Scientist: A tryptophan sits in a loop near the N-terminus of our target, a putative thioredoxin-disulfide reductase from Rosoideae, just ahead of a helix rich in lysine and arginine.

The target sequence is: MGEVWDLQYRVSKRRRSMALAKVQEIVSANPVVIFSERYESYSVCVKQLFFLKLGAPYKAIDLDDESDAIEIHAALAKWTGQMRLPSVFIGGKHIGDCLKTWDLHHEGKLVPLLTEAQVACPLAQVLTESPEDEFPQPTLEKRKSLE

The starting antibody Fv is: VH: DVQLQESGPSLVKPSQTLSLTCSVTGDSTTIPEVSWIRKFPGNRLEYMGYVDKFDRTGYNPSLKSRISITRDTSKNQYYLDLNSVTTEDTATYYCANDDFDYWGQGTLVTVSA VL: DIVLTQSPATLSVTPGNSVSLSCRASQSVDEELHWYQQKSHESPRLLIKYTNELLSGIPSRFSGSGSGTDFTLSINSVETEDFGMYFCQQDYNFPTTFGGGTKLEIK

A model of the two together, with the target as the first chain:
Amino acid sequence: MGEVWDLQYRVSKRRRSMALAKVQEIVSANPVVIFSERYESYSVCVKQLFFLKLGAPYKAIDLDDESDAIEIHAALAKWTGQMRLPSVFIGGKHIGDCLKTWDLHHEGKLVPLLTEAQVACPLAQVLTESPEDEFPQPTLEKRKSLE
Amino acid sequence: DVQLQESGPSLVKPSQTLSLTCSVTGDSTTIPEVSWIRKFPGNRLEYMGYVDKFDRTGYNPSLKSRISITRDTSKNQYYLDLNSVTTEDTATYYCANDDFDYWGQGTLVTVSA
Amino acid sequence: DIVLTQSPATLSVTPGNSVSLSCRASQSVDEELHWYQQKSHESPRLLIKYTNELLSGIPSRFSGSGSGTDFTLSINSVETEDFGMYFCQQDYNFPTTFGGGTKLEIK
Repeated sequence: MGEVWDLQYRVSKRRRSMALAKVQEIVSANPVVIFSERYESYSVCVKQLFFLKLGAPYKAIDLDDESDAIEIHAALAKWTGQMRLPSVFIGGKHIGDCLKTWDLHHEGKLVPLLTEAQVACPLAQVLTESPEDEFPQPTLEKRKSLE
Repeated sequence: DVQLQESGPSLVKPSQTLSLTCSVTGDSTTIPEVSWIRKFPGNRLEYMGYVDKFDRTGYNPSLKSRISITRDTSKNQYYLDLNSVTTEDTATYYCANDDFDYWGQGTLVTVSA
Repeated sequence: DIVLTQSPATLSVTPGNSVSLSCRASQSVDEELHWYQQKSHESPRLLIKYTNELLSGIPSRFSGSGSGTDFTLSINSVETEDFGMYFCQQDYNFPTTFGGGTKLEIK
């Protein structure tokens, strides 16, 4: 909701705009970027997809480590429409959160996006038309509804 | 550059719904959000609300029971509906982008019996 | 809502002289204070954003200063084209609000 959104992520518009410029620079300079919280279950889940399942390199920005975490979060929410972390970018394009990224993987659409972005997926070389991606999604607490 | 233009009736009767359209054109027709602002006789400006490219809205609490802002993504058009108008709603209505550096020319709406 | 109080309500000036317009906020708005000019029968025109950042195409005789609750728009050597209404706007808290305006008129 717009009014609830404004109350939860109230930051100065100038500081949010500065954070947006920073975020966009990171996204444009790195083929895969994940904005995340270091120990949060969905953030860990999507990082495991790239690292363990695909062997694909990624750039993680853990908001826990950022002095402007609130501003970065607000900038991402305004820019992409996604309120929750993790927020995944491939080839400069916003992909979505953990569940969306896993859905694309299961649909066989994630590896082609990575290939377009010039990202090698050495552990995924047999995923085309293969059912091996049926291993269970990581055990996660119930995904919190977007509020 | 971006151009915004308001359109709609210039006269509305009390208790009716005031309905206006903001048409967005130009080099970058996908903009982050459109806001509606009105100027009363006597030069008082009032922010009314916005709708963004994800259909999220925010309304001035002074208007929230009467206002609806929507959009049509295929037409780059943004709509203001203000219900149950009174003569106190007589104003010039503007649409503007999120940074308020592009405004429409404004349209005067008179509410009169 | 954050209330912006502009003073004076009307400012009469001879072209060539300099003026300062005041905007005071009911609470801190950090640097999220913007200035607009509106001439008769025209839309508001953004002059200065974030207290002191002039928009492209705005003459350098315009400047802004202040912070927190007290803000000033200055016009050095007023020209005849500068007469009209001036509004401040805060974009710190939702909803954004505007000041009541200062009318700059020829003396």

Colleague: All structures and outcomes here are computed, and none has been checked by experiment. Numbering runs sequentially along each chain, with H: and L: marking the antibody's heavy and light chains. Unprefixed residues belong to the target.

Scientist: What happens with H:D52T+H:D98E+L:F94L? H:Asp52 has no steady contact, H:Asp98 hydrogen-bonds to Lys13 through its backbone, and L:Phe94 rests on Asp6.

Colleague: Predicted affinity rises, and this becomes the parent sequence. In a shifted pose, H:Glu98 adds salt bridges to Arg16 and Lys78, L:Leu94 meets Trp5 and Tyr9, and H:Thr52 grazes Gln8, Tyr9 and Lys78. Glutamate's longer reach may help, though the mutations share the credit.

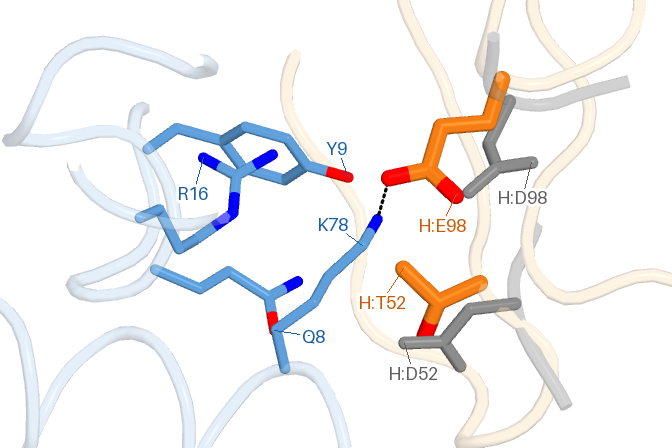
H:D98E and H:D52T near Gln8, Tyr9, Arg16 and Lys78, with old side chains gray, new ones orange and target residues blue. Dashes in these pictures mark polar contacts in a single prediction; a bond that most other predictions lack is treated as absent in the text.

Scientist: And L:E32D+L:N93R+L:T96Y? Of these, only L:Glu32 has steady contacts, including a hydrogen bond to Ser12.

Colleague: The modelled interface improves, so all three carry forward. L:Asp32 lies against Arg14 and L:Tyr96 against Lys13, while L:Arg93 finds no lasting partner. Covering lysine's hydrocarbon stem with a ring could contribute, but that effect isn't isolated.

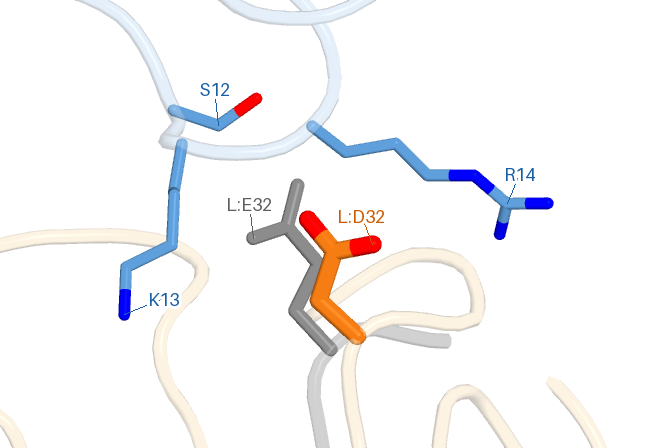
L:E32D beside Ser12, Lys13 and Arg14.

Scientist: What about H:Y50F+H:R56P+L:P95M? H:Tyr50 contacts Trp5 and Tyr9, H:Arg56 touches Met83, and L:Pro95 sits on Trp5.

Colleague: It underperforms badly in silico. The pose moves, H:Phe50 and L:Met95 meet Leu7, and H:Pro56 touches Trp5 and Met83. H:Glu33 loses its hydrogen bond to Tyr9, and H:Phe54 leaves Trp79. Adding one proline and removing another may reshape the loops.

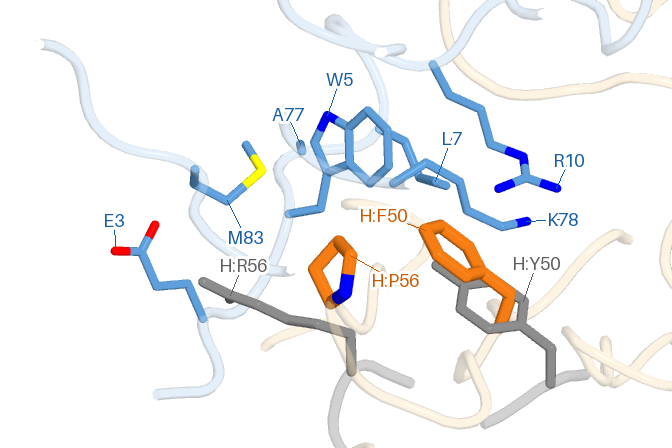
H:R56P and H:Y50F with Trp5, Leu7, Arg10 and Met83 among the surrounding residues.

Scientist: How does L:D91S fare alone? That CDR-L3 aspartate forms a salt bridge with Lys13.

Colleague: Predicted affinity falls. Serine only brushes Ser12 and Lys13, and a neutral hydroxyl is probably a poor substitute for the charge pair.

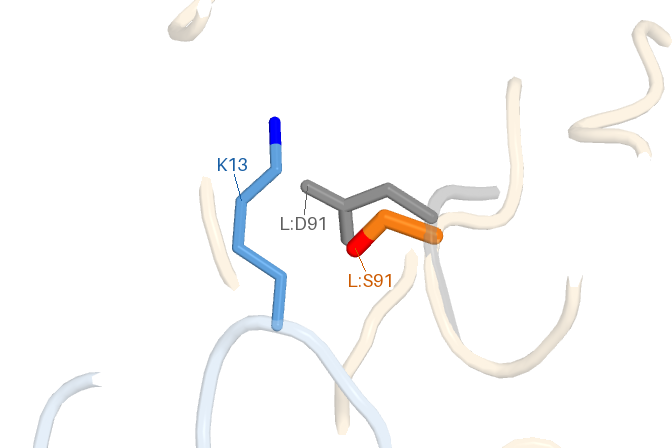
L:D91S next to Lys13.

Scientist: Consider H:E98Q+H:D99N+L:Y96D. H:Glu98 pairs with Arg16 and Lys78, H:Asp99 grazes Lys13, and L:Tyr96 leans on that same lysine.

Colleague: The calculation strongly disfavors it and finds no reliable binding arrangement. Neutralizing CDR-H3's acids opposite a basic surface is a plausible cause, but so is losing the tyrosine.

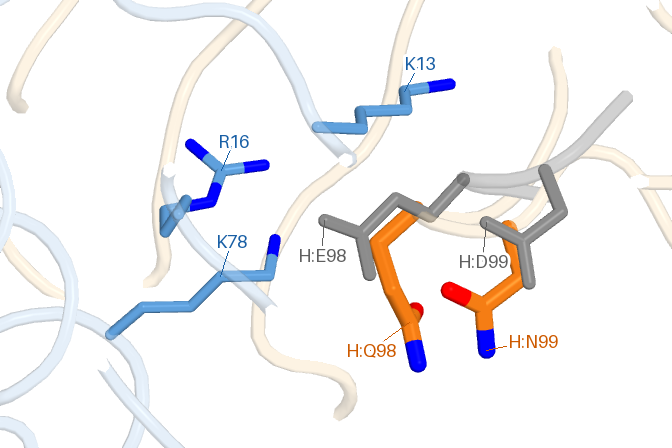
The positions of H:E98Q and H:D99N, with Lys13, Arg16 and Lys78.

Scientist: What does L:D30E do? The CDR-L1 aspartate makes no consistent contact.

Colleague: This variant outperforms the parent sequence in silico and replaces it. L:Glu30 forms salt bridges with Arg14 and Arg15. The charge is unchanged, so the extra methylene presumably brings it within reach.

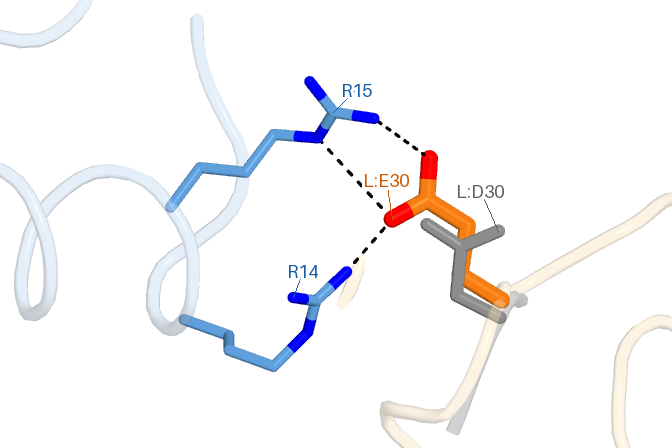
L:D30E alongside Arg14 and Arg15.

Scientist: And H:F54N, in CDR-H2? The phenylalanine lies across Trp79, Thr80 and Gly81.

Colleague: The modelled interface deteriorates sharply. Asparagine keeps only the Gly81 contact. A small polar side chain apparently cannot cover this helix end as a broad nonpolar ring does.

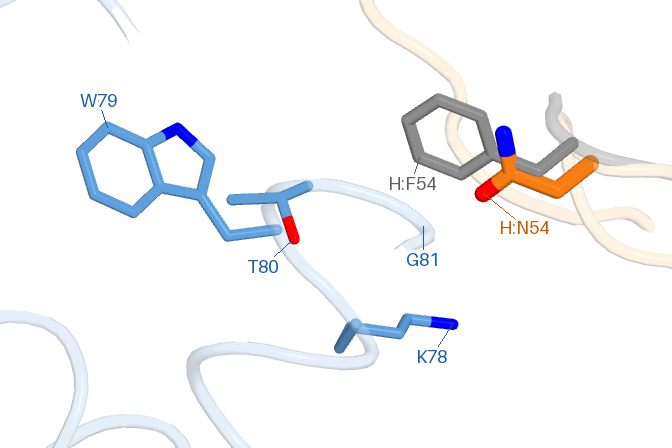
H:F54N by Lys78, Trp79, Thr80 and Gly81.

Scientist: What about H:T52N, where threonine just skims Gln8, Tyr9 and Lys78?

Colleague: Predicted affinity is essentially unchanged, so threonine stays. Asparagine hydrogen-bonds to Tyr9, but that may merely repay the cost of shedding water.

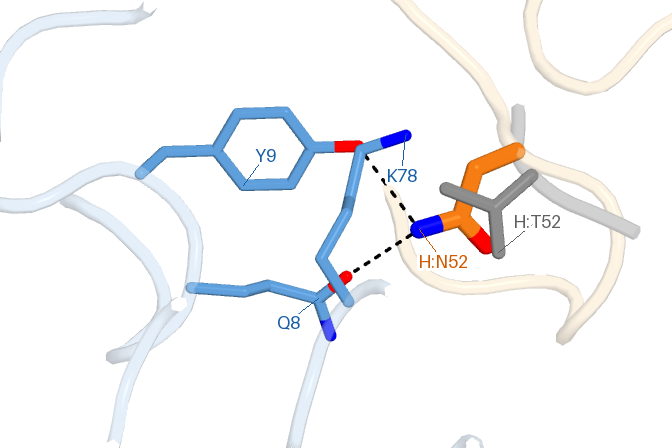
H:T52N near Gln8, Tyr9 and Lys78.

Scientist: And H:T52D, swapping that same lightly touching threonine for the original aspartate?

Colleague: It is disfavored by the calculation. Aspartate hardly contacts Lys78, and L:Glu30 and L:Asp32 lose their salt bridges to Arg14, a change the local contacts don't explain. Since threonine and asparagine perform alike, the likely problem is a charge without a good partner.

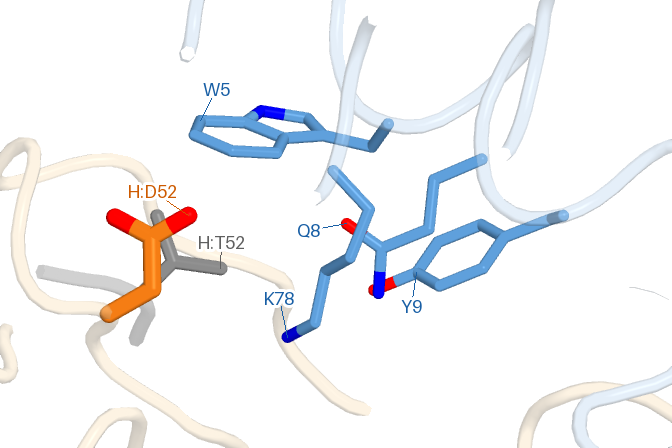
H:T52D with Trp5, Gln8, Tyr9 and Lys78.

Scientist: Take H:R56N+H:E98D+L:D32F. H:Arg56 pairs with Asp6 and touches Met83, H:Glu98 bridges Arg16 and Lys78, and L:Asp32 pairs with Arg14.

Colleague: Predicted affinity falls steeply, and no credible complex emerges. Each mutation removes or shortens a salt-bridging side chain, so the damage may be cumulative.

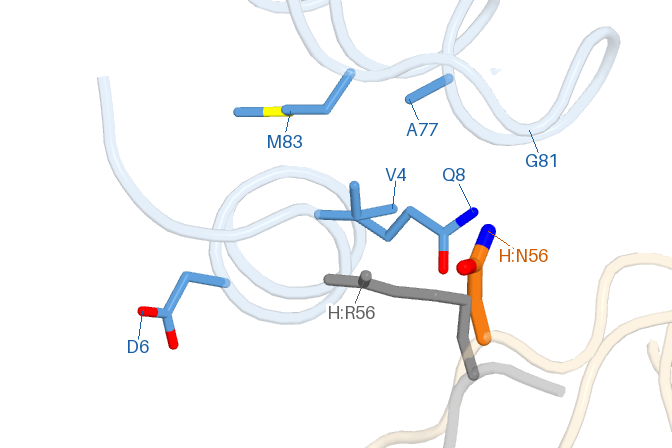
The position of H:R56N, with nearby residues including Asp6, Gln8 and Met83.

Scientist: How about H:Y50V+H:R56F+H:G58A? H:Tyr50 spans Trp5 and Tyr9, H:Arg56 engages Asp6 and Met83, and H:Gly58 scarcely reaches Trp5.

Colleague: That variant underperforms in silico. H:Val50 retains only Tyr9, H:Phe56 contacts Gln8, Gly81 and Met83, and H:Ala58 meets Trp5 and Tyr9. The new packing seemingly cannot make up for the lost tyrosine ring and Asp6 salt bridge.

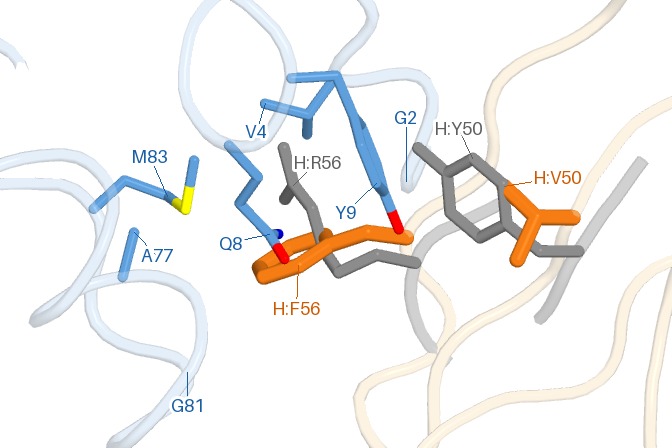
H:R56F and H:Y50V amid residues including Gln8, Tyr9, Gly81 and Met83.

Scientist: What of H:G58W+L:E30Y+L:P95F? H:Gly58 and L:Pro95 border Trp5, while L:Glu30 pairs with Arg14 and Arg15.

Colleague: The modelled interface deteriorates severely, leaving no trustworthy placement. Large rings may crowd Trp5, and tyrosine cannot replace the glutamate's charge.

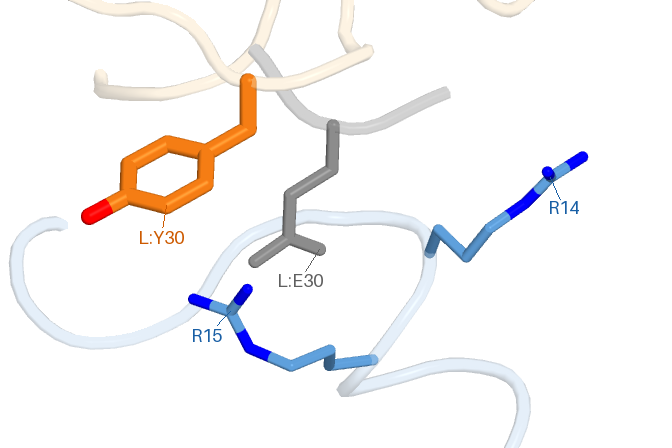
The position of L:E30Y, with Arg14 and Arg15.

Scientist: And H:Y50K+L:Y50L+L:Y92K? H:Tyr50 lies against Trp5 and Tyr9, L:Tyr50 against Arg14, and L:Tyr92 against Ser12.

Colleague: It is heavily disfavored by the calculation, which cannot settle on a bound structure. Stripping away aromatic surfaces while adding positive charge near a basic site could account for that.

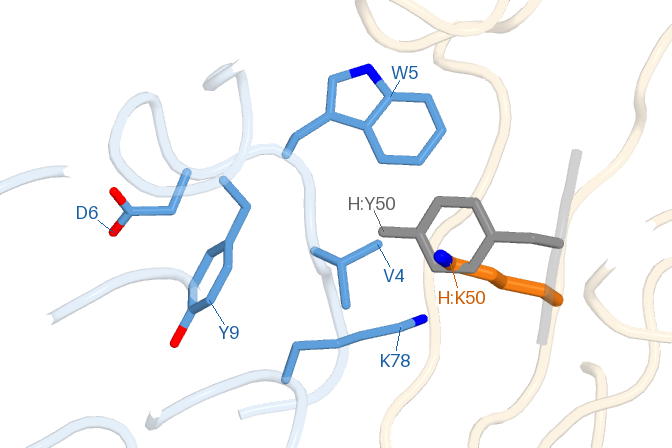
The position of H:Y50K, with Val4, Trp5, Asp6, Tyr9 and Lys78.

Scientist: What about H:Y50W alone, changing the ring that meets Trp5 and Tyr9?

Colleague: Predicted affinity falls a long way. Tryptophan contacts Trp5, Gln8 and Lys78 in a shifted pose, while H:Glu33 loses its Tyr9 hydrogen bond and H:Phe54 leaves Gly81. The larger ring probably doesn't fit the tyrosine's space.

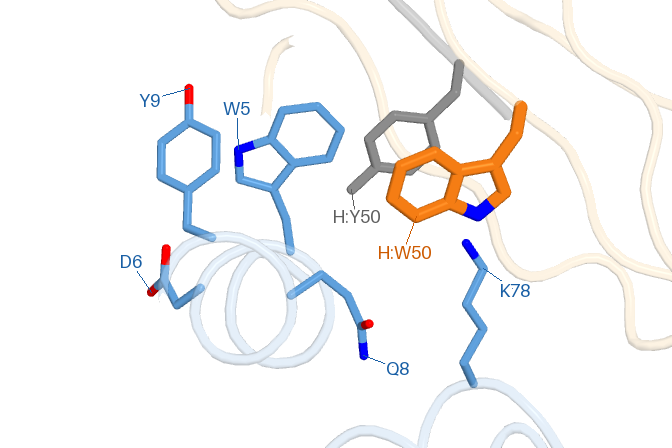
H:Y50W among Trp5, Asp6, Gln8, Tyr9 and Lys78.

Scientist: Which design comes out best overall?

Colleague: The one carrying H:D52T+H:D98E+L:D30E+L:E32D+L:N93R+L:F94L+L:T96Y. It far outperforms the starting antibody in silico, although confidence in its modelled interface is only moderate.

Its sequence is: VH: DVQLQESGPSLVKPSQTLSLTCSVTGDSTTIPEVSWIRKFPGNRLEYMGYVTKFDRTGYNPSLKSRISITRDTSKNQYYLDLNSVTTEDTATYYCANEDFDYWGQGTLVTVSA VL: DIVLTQSPATLSVTPGNSVSLSCRASQSVEEDLHWYQQKSHESPRLLIKYTNELLSGIPSRFSGSGSGTDFTLSINSVETEDFGMYFCQQDYRLPYTFGGGTKLEIK

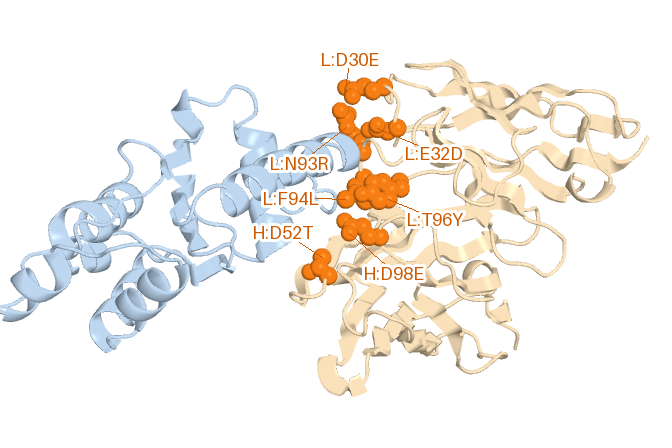
The final complex, with the target pale blue, the binder pale orange and side chains that differ from the start as orange spheres.

Scientist: So what does this target want from a binder?

Colleague: The predictions favor acids that can reach its basic residues: L:Asp91 for Lys13, and L:Glu30 for Arg14 and Arg15. H:Glu98 and H:Glu33 at Lys78, and L:Glu31 and L:Asp32 at Arg14, fit that pattern, though none is varied alone.

They also favor an aromatic ring at H:54 across Trp79 to Gly81, tyrosine at H:50 against Trp5 and Tyr9, and a small neutral polar residue at H:52. With less direct evidence, they support H:Arg56 opposite Asp6, L:Leu94 and L:Pro95 beside Trp5, and L:Tyr96 on Lys13. The changes to avoid are removing paired acids, placing aspartate at H:52, trading H:Phe54 for a small polar residue, and adding bulkier rings around Trp5.